Client: My target is a winged helix DNA-binding protein from Rhodococcus sp. OK302, possibly just one domain of it.

Target sequence: MSGRSHPSVSFLVTGSSATAWLVVMRLVCPSGQIDLAQWGSELSGGVRVECRAALAARNEENAMAFAGNVDELALLQSVRLKGQVGSSVLAEHLGVSAASGQAAYDALIAQGKALESEGTISLTEKGLTELNDQLDAERVSIDEDSILDVLEAFLPLDEEFSALVARADADSLADLDRRASNVFDDLSAFVPRLSRYQDLFSSALTKVQAGELKWMSETGIDSYATVWVEIRQELCEAAGKTQN

Starting minibinder: GIEEVRRQIEELEEQKRELQRRHQDYARRYRYYKRRARSSSSSDRRRRRDAELADDDRRQMRRYAREIYDVDKALAAARAKLAALEAEERRRRR

Computed backbone of the complex, before any changes:
């Protein structure tokens, strides 16, 4: 009886490499399902938050606007995917001003969702739990077969991209980008939050074409390869399961 | 000023909520017609029609996803402007 009521509890692995996440998602992630206990918790919290929000709006500026100004799911997921991230890289990744990125960075710390070390943050257990709850809610509306079709179209491009990076073949990147953007357009239609990745790819490609070759694969910035790895992880997570 | 930017933010937030509702409506339509287009329980003509309807709905989902993203960019810019104006006001009151 208890095992049937807690499918989300079967996730025993948190915030690790894309490979570890892929394996966990293949084995334990139920596609498109909402846990009623999770939903009931949000409804209860929503009522209390609404009352406090009305009072806060009367008495003060929108202090929560910095967290609401930046999509919290995108914020939490960006920190998780990057592992450790400074406020400037976070702002650039989210497409917000340096001040807004710093405010979002500080808000995660103040809310206990991230822990700062040496000028970067990573998610706490509370932050990871909140992220997973929000990802589960996002996935409720995603059609599994449609995302699996996107994943199938993506896999040959992923293989080609890996080879292109191994050869340091920047000249072939524009053609690959053109073909991959069709796949990412479909992904973004199903998961609107991922539309940001199209601008990130365009920005990195433009810099590579201008001769700034570090933007092809350098770590610690949103190079083309960094963005590719991150959207691959997003796609795998949105698929909610493994093939075979 | 500050009040005008706050009103702009409220208008953008309402616009985003409406775009999200429209996106969700098309997502439900898309799932419905895509499942029917894959079913062996319908004639070939019905499956082709349903596939076309699903494609149309996917294009609408793509449109609204981009519009939601564009509104989010406008919100980020407006909130950054508000924060700057509020910081300037705090400095003047000191």
């Amino acid at each position: 009886m208890s095992g049937r009521s807690h499918p989300s509890v079967s996730f025993l692995v948190t915030g690790s490499s894309a490979t570890a996440w892929l394996v966990v998602m293949r084995l334990v992630c139920p596609s498109g399902q909402i846990d009623l206990a999770q939903w009931g918790s949000e409804l209860s919290g929503g009522v209390r938050v609404e009352c406090r929000a009305a009072l806060a709006a009367r008495n003060e500026e929108n202090a929560m606007a910095f967290a609401g100004n930046v999509d919290e799911l995108a914020l939490l997921q960006s920190v998780r995917l990057k592992g450790q991230v400074g406020s400037s890289v976070l702002a650039e990744h989210l497409g917000v001003s340096a001040a807004s990125g710093q405010a979002a960075y500080d808000a995660l710390i103040a809310q206990g969702k991230a822990l700062e070390s040496e000028g970067t943050i990573s998610l706490t257990e509370k932050g990871l739990t909140e992220l997973n709850d929000q990802l589960d809610a996002e996935r409720v509306s995603i059609d599994e077969d449609s995302i699996l079709d996107v994943l199938e179209a993506f896999l040959p491009l992923d293989e080609e991209f890996s080879a292109l990076v191994a050869r340091a073949d920047a000249d072939s990147l524009a053609d690959l980008d053109r073909r991959a953007s069709n796949v990412f357009d479909d992904l973004s239609a199903f998961v609107p939050r991922l539309s940001r990745y199209q601008d990130l790819f365009s920005s990195a490609l433009t810099k590579v074409q201008a001769g700034e070759l570090k933007w092809m694969s350098e770590t610690g910035i949103d190079s083309y390869a960094t963005v590719w790895v991150e959207i691959r992880q997003e796609l795998c997570e949105a698929a909610g399961k493994t093939q075979n | 000023g500050i009040e005008e930017v706050r009103r702009q933010i409220e208008e953008l937030e309402e616009q985003k909520r409406e775009l999200q509702r429209r996106h969700q409506d098309y997502a439900r339509r898309y799932r419905y017609y895509k499942r029917r287009a894959r079913s062996s329980s319908s004639s070939d003509r019905r499956r082709r029609r349903d596939a076309e309807l699903a494609d149309d709905d996917r294009r609408q989902m793509r449109r609204y996803a981009r519009e939601i993203y564009d509104v989010d960019k406008a919100l980020a810019a407006a909130r950054a402007k508000l924060a700057a104006l509020e910081a300037e006001e705090r400095r003047r009151r000191r």

What is the site like?

Consultant: It is a largely helical surface rich in aspartates, with a nonpolar patch at Ala189, Phe190 and Pro192. The binder presents two helices to it. All structures here are models, so every effect on binding is a prediction rather than a measurement.

Client: What do the mutations K34D and R38Y do together?

Consultant: Predicted binding is much weaker. In the binder's first helix, Lys34 and Arg38 form salt bridges with the target's Asp149 and Asp145. The candidate has no reliable pose, plausibly because it gives up both positive charges and brings an acid to an acidic surface.

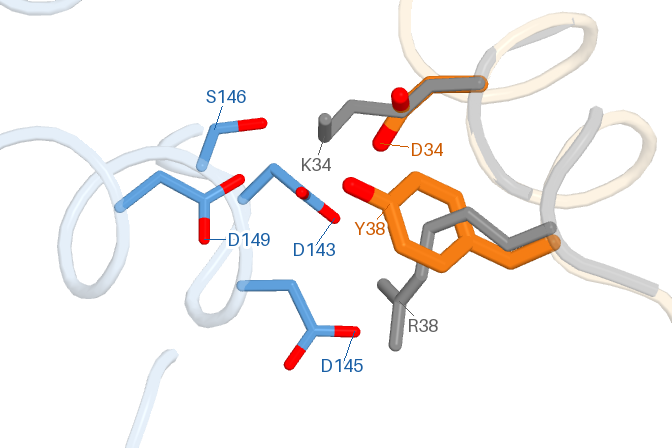
K34D and R38Y overlaid on the earlier pose near target Asp145 and Asp149, with old side chains gray, new ones orange and target residues blue. The close-ups each come from a single predicted structure, whose polar contacts are dashed; the description keeps to bonds found in a majority of the models.

Client: And A65L with R90Y?

Consultant: That pair is predicted to be very harmful. On the second helix, Ala65 rests against the target's Pro192, while Arg90 has no stable contact. No convincing pose emerges. Leucine may crowd the proline, but the two effects cannot be separated.

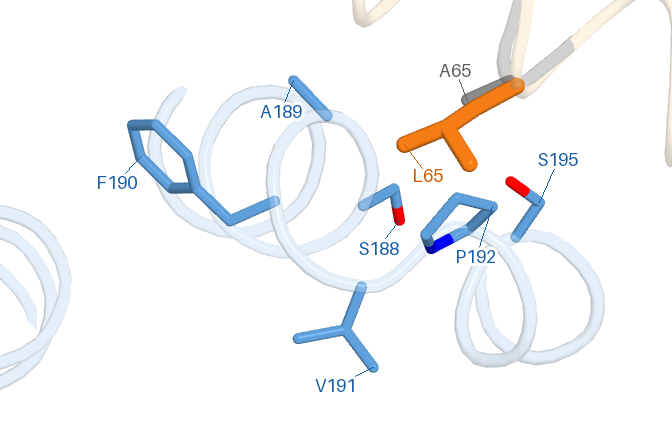
A65L overlaid on the earlier pose near target Ala189, Phe190 and Pro192.

Client: What about Y30I with K34H?

Consultant: This candidate is predicted to bind far worse. Binder Tyr30 hydrogen-bonds to Ser146 and lies against Phe190, while Lys34 pairs with Asp149. Isoleucine cannot make that hydrogen bond and histidine is mostly neutral, so either could explain the lack of a dependable pose.

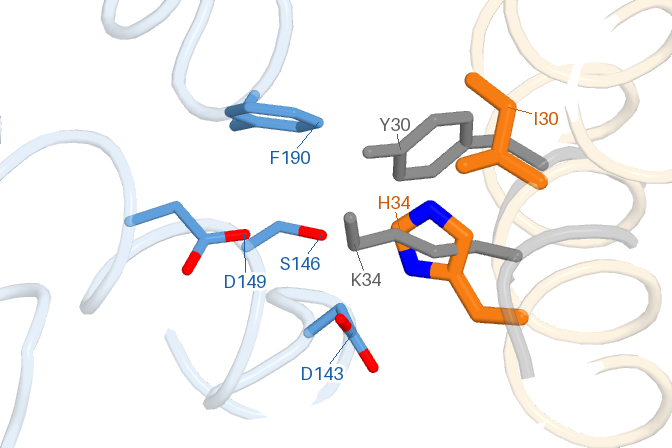
Y30I and K34H overlaid on the earlier pose near target Ser146, Asp149 and Phe190.

Client: How does A80Y fare?

Consultant: It is predicted to be harmful. Ala80, on the second helix, only grazes the target's Asn69, Ser97 and Ser100. With tyrosine the placement becomes uncertain, perhaps because the ring needs more room.

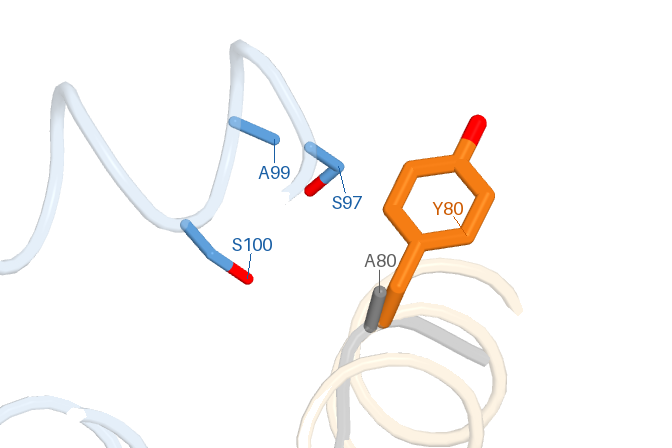
A80Y overlaid on the earlier pose near target Ser97, Ala99 and Ser100.

Client: And K73Y?

Consultant: Predicted binding is far weaker. Lys73, on the same helix, makes a salt bridge with the target's Asp199. Neutral tyrosine cannot replace it, which may be why no credible pose appears.

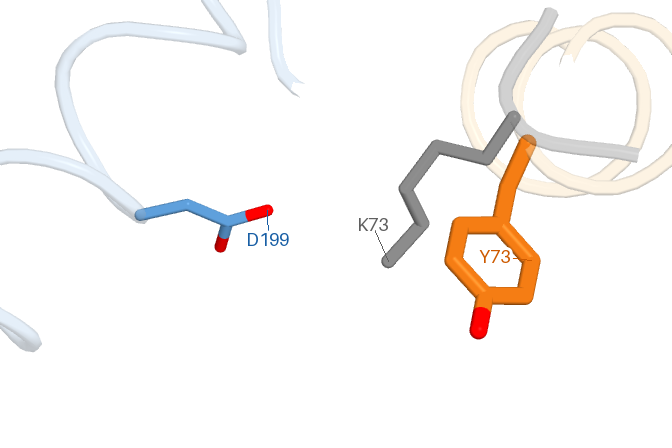
K73Y overlaid on the earlier pose near target Asp199.

Client: What happens with Y69W?

Consultant: It is predicted to bind much worse. Binder Tyr69 lies against Ser195, Arg196 and Asp199, hydrogen-bonding to the latter two. Tryptophan is bulkier and lacks the hydroxyl, a likely reason the model cannot settle on a pose.

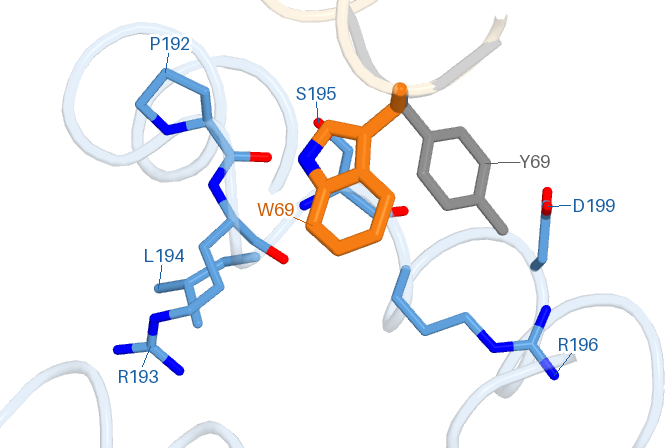
Y69W overlaid on the earlier pose near target Ser195, Arg196 and Asp199.

Client: How about Q20L with D72E?

Consultant: Predicted binding is much stronger, and this becomes the baseline. Neither position 20 in the first helix nor 72 in the second touches the target consistently, before or after, so contacts do not explain it. Leucine and glutamate both favor helices and might steady the binder, but neither can be credited alone.

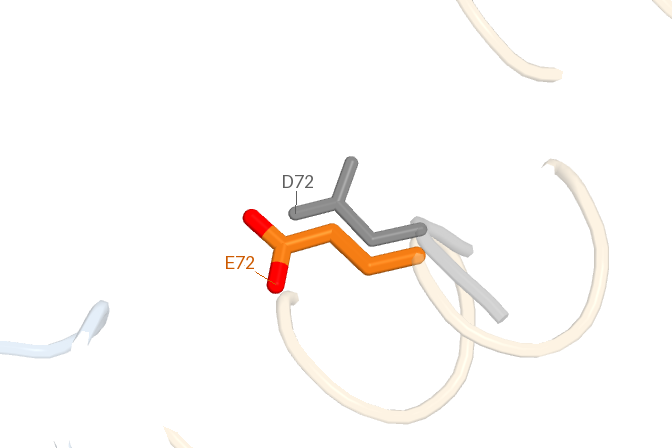
D72E, with no target residue close enough to draw.

Client: What does R62K do to that baseline?

Consultant: It is predicted to be helpful, so it is carried forward. Arg62, in the second helix, forms a salt bridge with the target's Asp186. Lysine preserves it and also nestles against Asp186 and Ala189, possibly a closer fit in this setting.

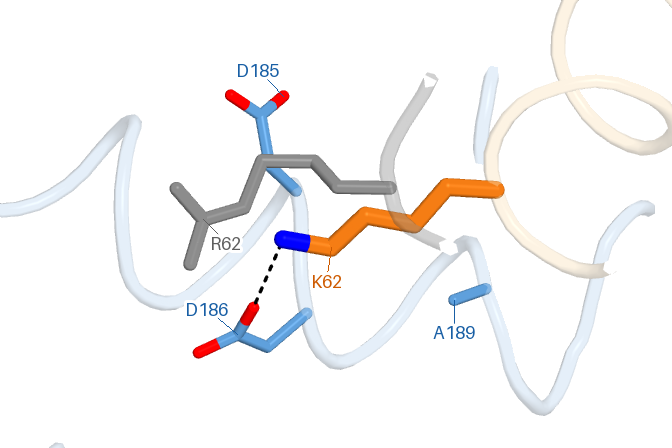
R62K beside target Asp185, Asp186 and Ala189.

Client: And Y30Q?

Consultant: This candidate is predicted to bind better and becomes the baseline. Glutamine keeps tyrosine's hydrogen bond to Ser146 and contact with Phe190, but lets go of Asp143. Binder Ala27, Arg38 and Met61 gain packing against Ser141, Asp145 and Ala189 respectively, while Lys34 loses its current bonds to Asp143 and Ser146. A smaller polar side chain may let the helices seat better.

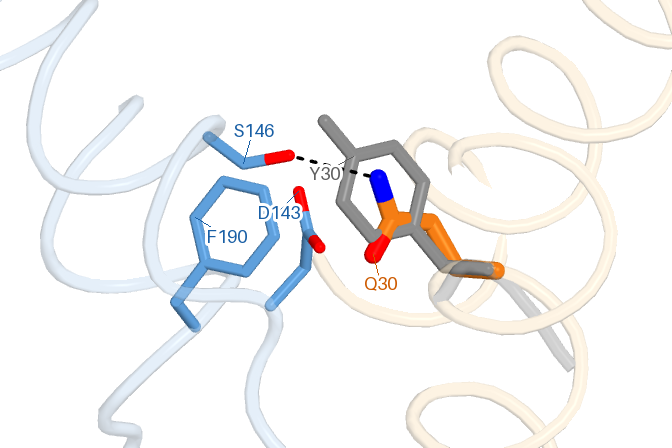
Y30Q near target Asp143, Ser146 and Phe190, with the old binder overlaid on the new pose.

Client: What about Y32W?

Consultant: It is predicted to be harmless, with no real gain, so the baseline stays. Neither ring at this first-helix position makes lasting contact with the target.

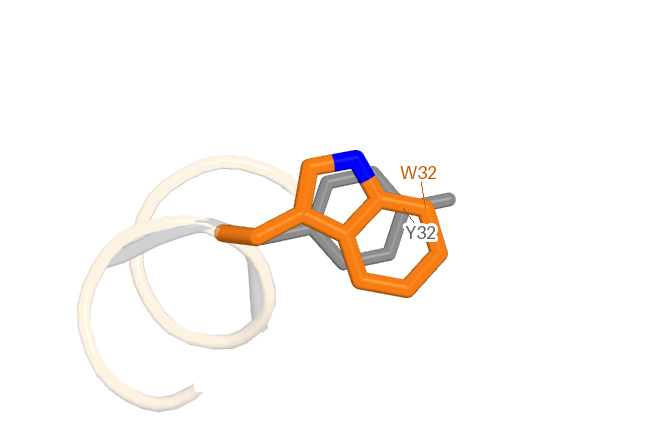
Y32W, with the old binder overlaid on the new pose and no target residue near enough to draw.

Client: And R38E?

Consultant: Predicted binding is much weaker. Arg38's salt bridge with the target's Asp145 gives way to two negative charges side by side, which probably repel. Binder Arg31 also loses Ser141 and Arg79 loses Gly68. New contacts from Arg58 to Asp186 and Lys62 to Asp185 do not compensate.

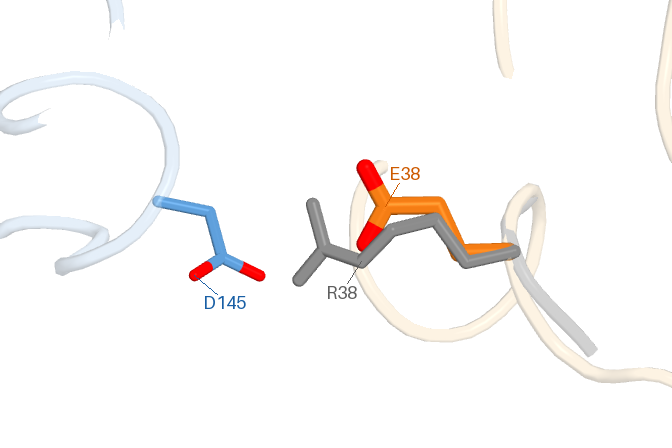
R38E near target Asp145, with the old binder overlaid on the new pose.

Client: What does K62R do at this point?

Consultant: Predicted binding is essentially unchanged, and lysine stays. The pose shifts, and arginine bridges to the target's Asp185 instead of Asp186 while still touching Ala189. Lysine's earlier advantage therefore seems to depend on context.

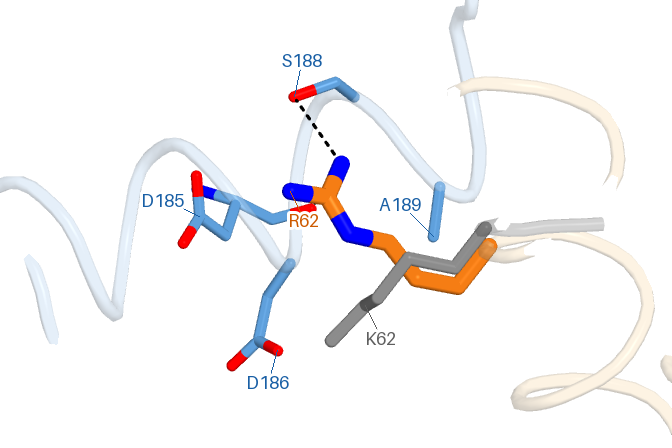
K62R beside target Asp185, Asp186 and Ala189.

Client: How do K34S and R35W fare together?

Consultant: They are predicted to be very harmful. In the baseline, binder Lys34 leans on Asp143 and Arg35 just brushes it. Neither replacement holds a contact, and the binder docks differently. Losing positive charge beside the aspartates may be responsible, though neither mutation is isolated.

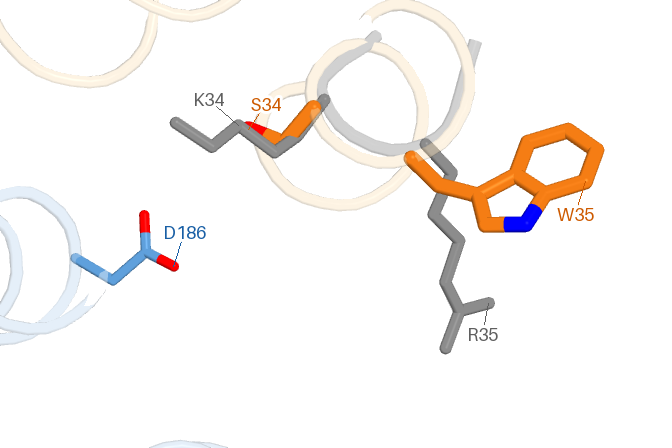
K34S and R35W with target Asp186, the old binder overlaid on the new pose.

Client: And Q30M?

Consultant: It is predicted to bind worse. Methionine touches the target's Phe190 and Asp143 but cannot keep glutamine's hydrogen bond to Ser146, a plausible cost. The pose shifts, and binder Ala27 leaves Ser141. Arg31 gains a hydrogen bond to Ser141's backbone and Lys34 trades packing for bonds to Asp143 and Ser146, without making up the loss.

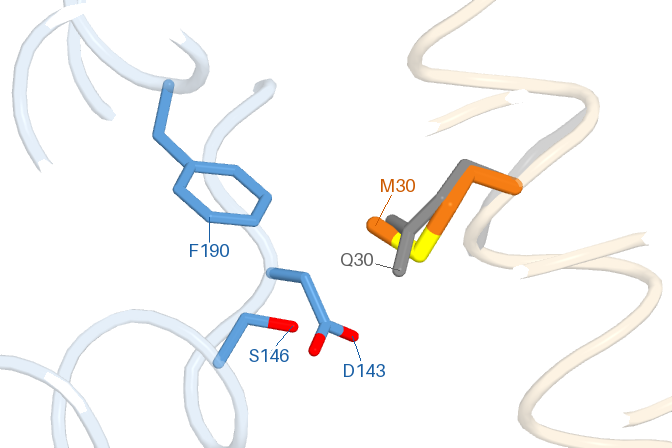
Q30M near target Asp143, Ser146 and Phe190, with the old binder overlaid on the new pose.

Client: What about Y69D?

Consultant: Predicted binding is far weaker, with no trustworthy pose. Aspartate removes the ring that lies along the target's Ser195, Arg196 and Asp199, and would put negative charge near Asp199. Taken with Y69W, this suggests that tyrosine's shape and hydroxyl both suit the spot.

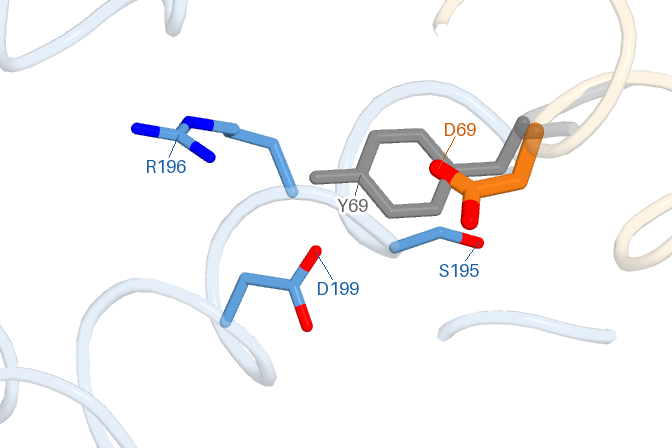
Y69D overlaid on the earlier pose near target Ser195, Arg196 and Asp199.

Client: And R38Y alone?

Consultant: It is predicted to be very harmful. The salt bridge to Asp145 disappears, and tyrosine only skims Asp145 and Asp149. As the pose shifts, binder Arg35 pairs with Asp143 and Arg31 loses Ser141. Since a neutral replacement also fares badly, the positive charge itself appears to matter.

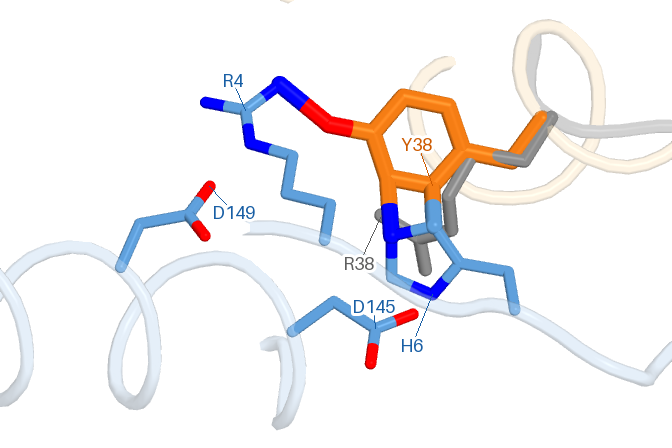
R38Y near target Asp145 and Asp149, with the old binder overlaid on the new pose.

Client: Which design is best overall?

Consultant: The one carrying Q20L, Y30Q, R62K and D72E. It is predicted to bind far better than the start, with a confidently modeled interface.

Final sequence: GIEEVRRQIEELEEQKRELLRRHQDYARRQRYYKRRARSSSSSDRRRRRDAELADDDRRQMKRYAREIYDVEKALAAARAKLAALEAEERRRRR

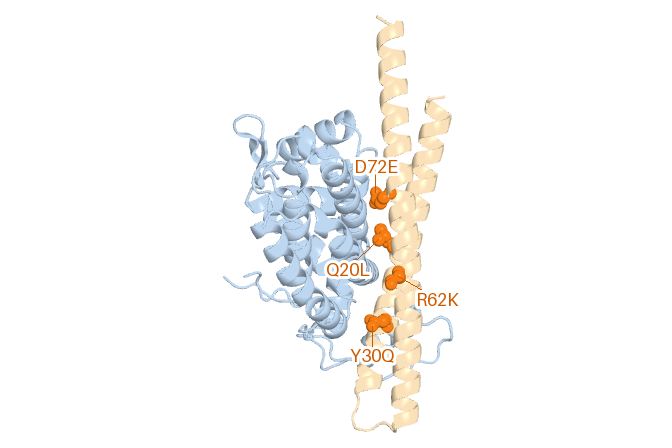
The final complex, with the target pale blue, the binder pale orange and the mutated side chains as orange spheres.

Client: So what does this target want from a binder?

Consultant: The predictions favor positive side chains facing its aspartates: arginine at 38 for Asp145, and lysine or arginine at 62 for Asp186 or Asp185. Lys73 also looks worth keeping, as does Lys34, though it is only ever changed in pairs. They favor glutamine at 30, bonding to Ser146 beside Phe190, and tyrosine at 69, reaching Arg196 and Asp199.

Binder His23, Met61, Ala65 and Ile68 cover the nonpolar patch, and Arg79 holds the backbone of Gly68 and Asn69. Leu20 and Glu72 are favored together for unclear reasons, even though Glu72 ends up near the target's Asp71. The predictions argue against acids at 38 or 69, tyrosine at 38 or 73, tryptophan at 69, a nonpolar residue at 30, and bulk at 80 and possibly 65.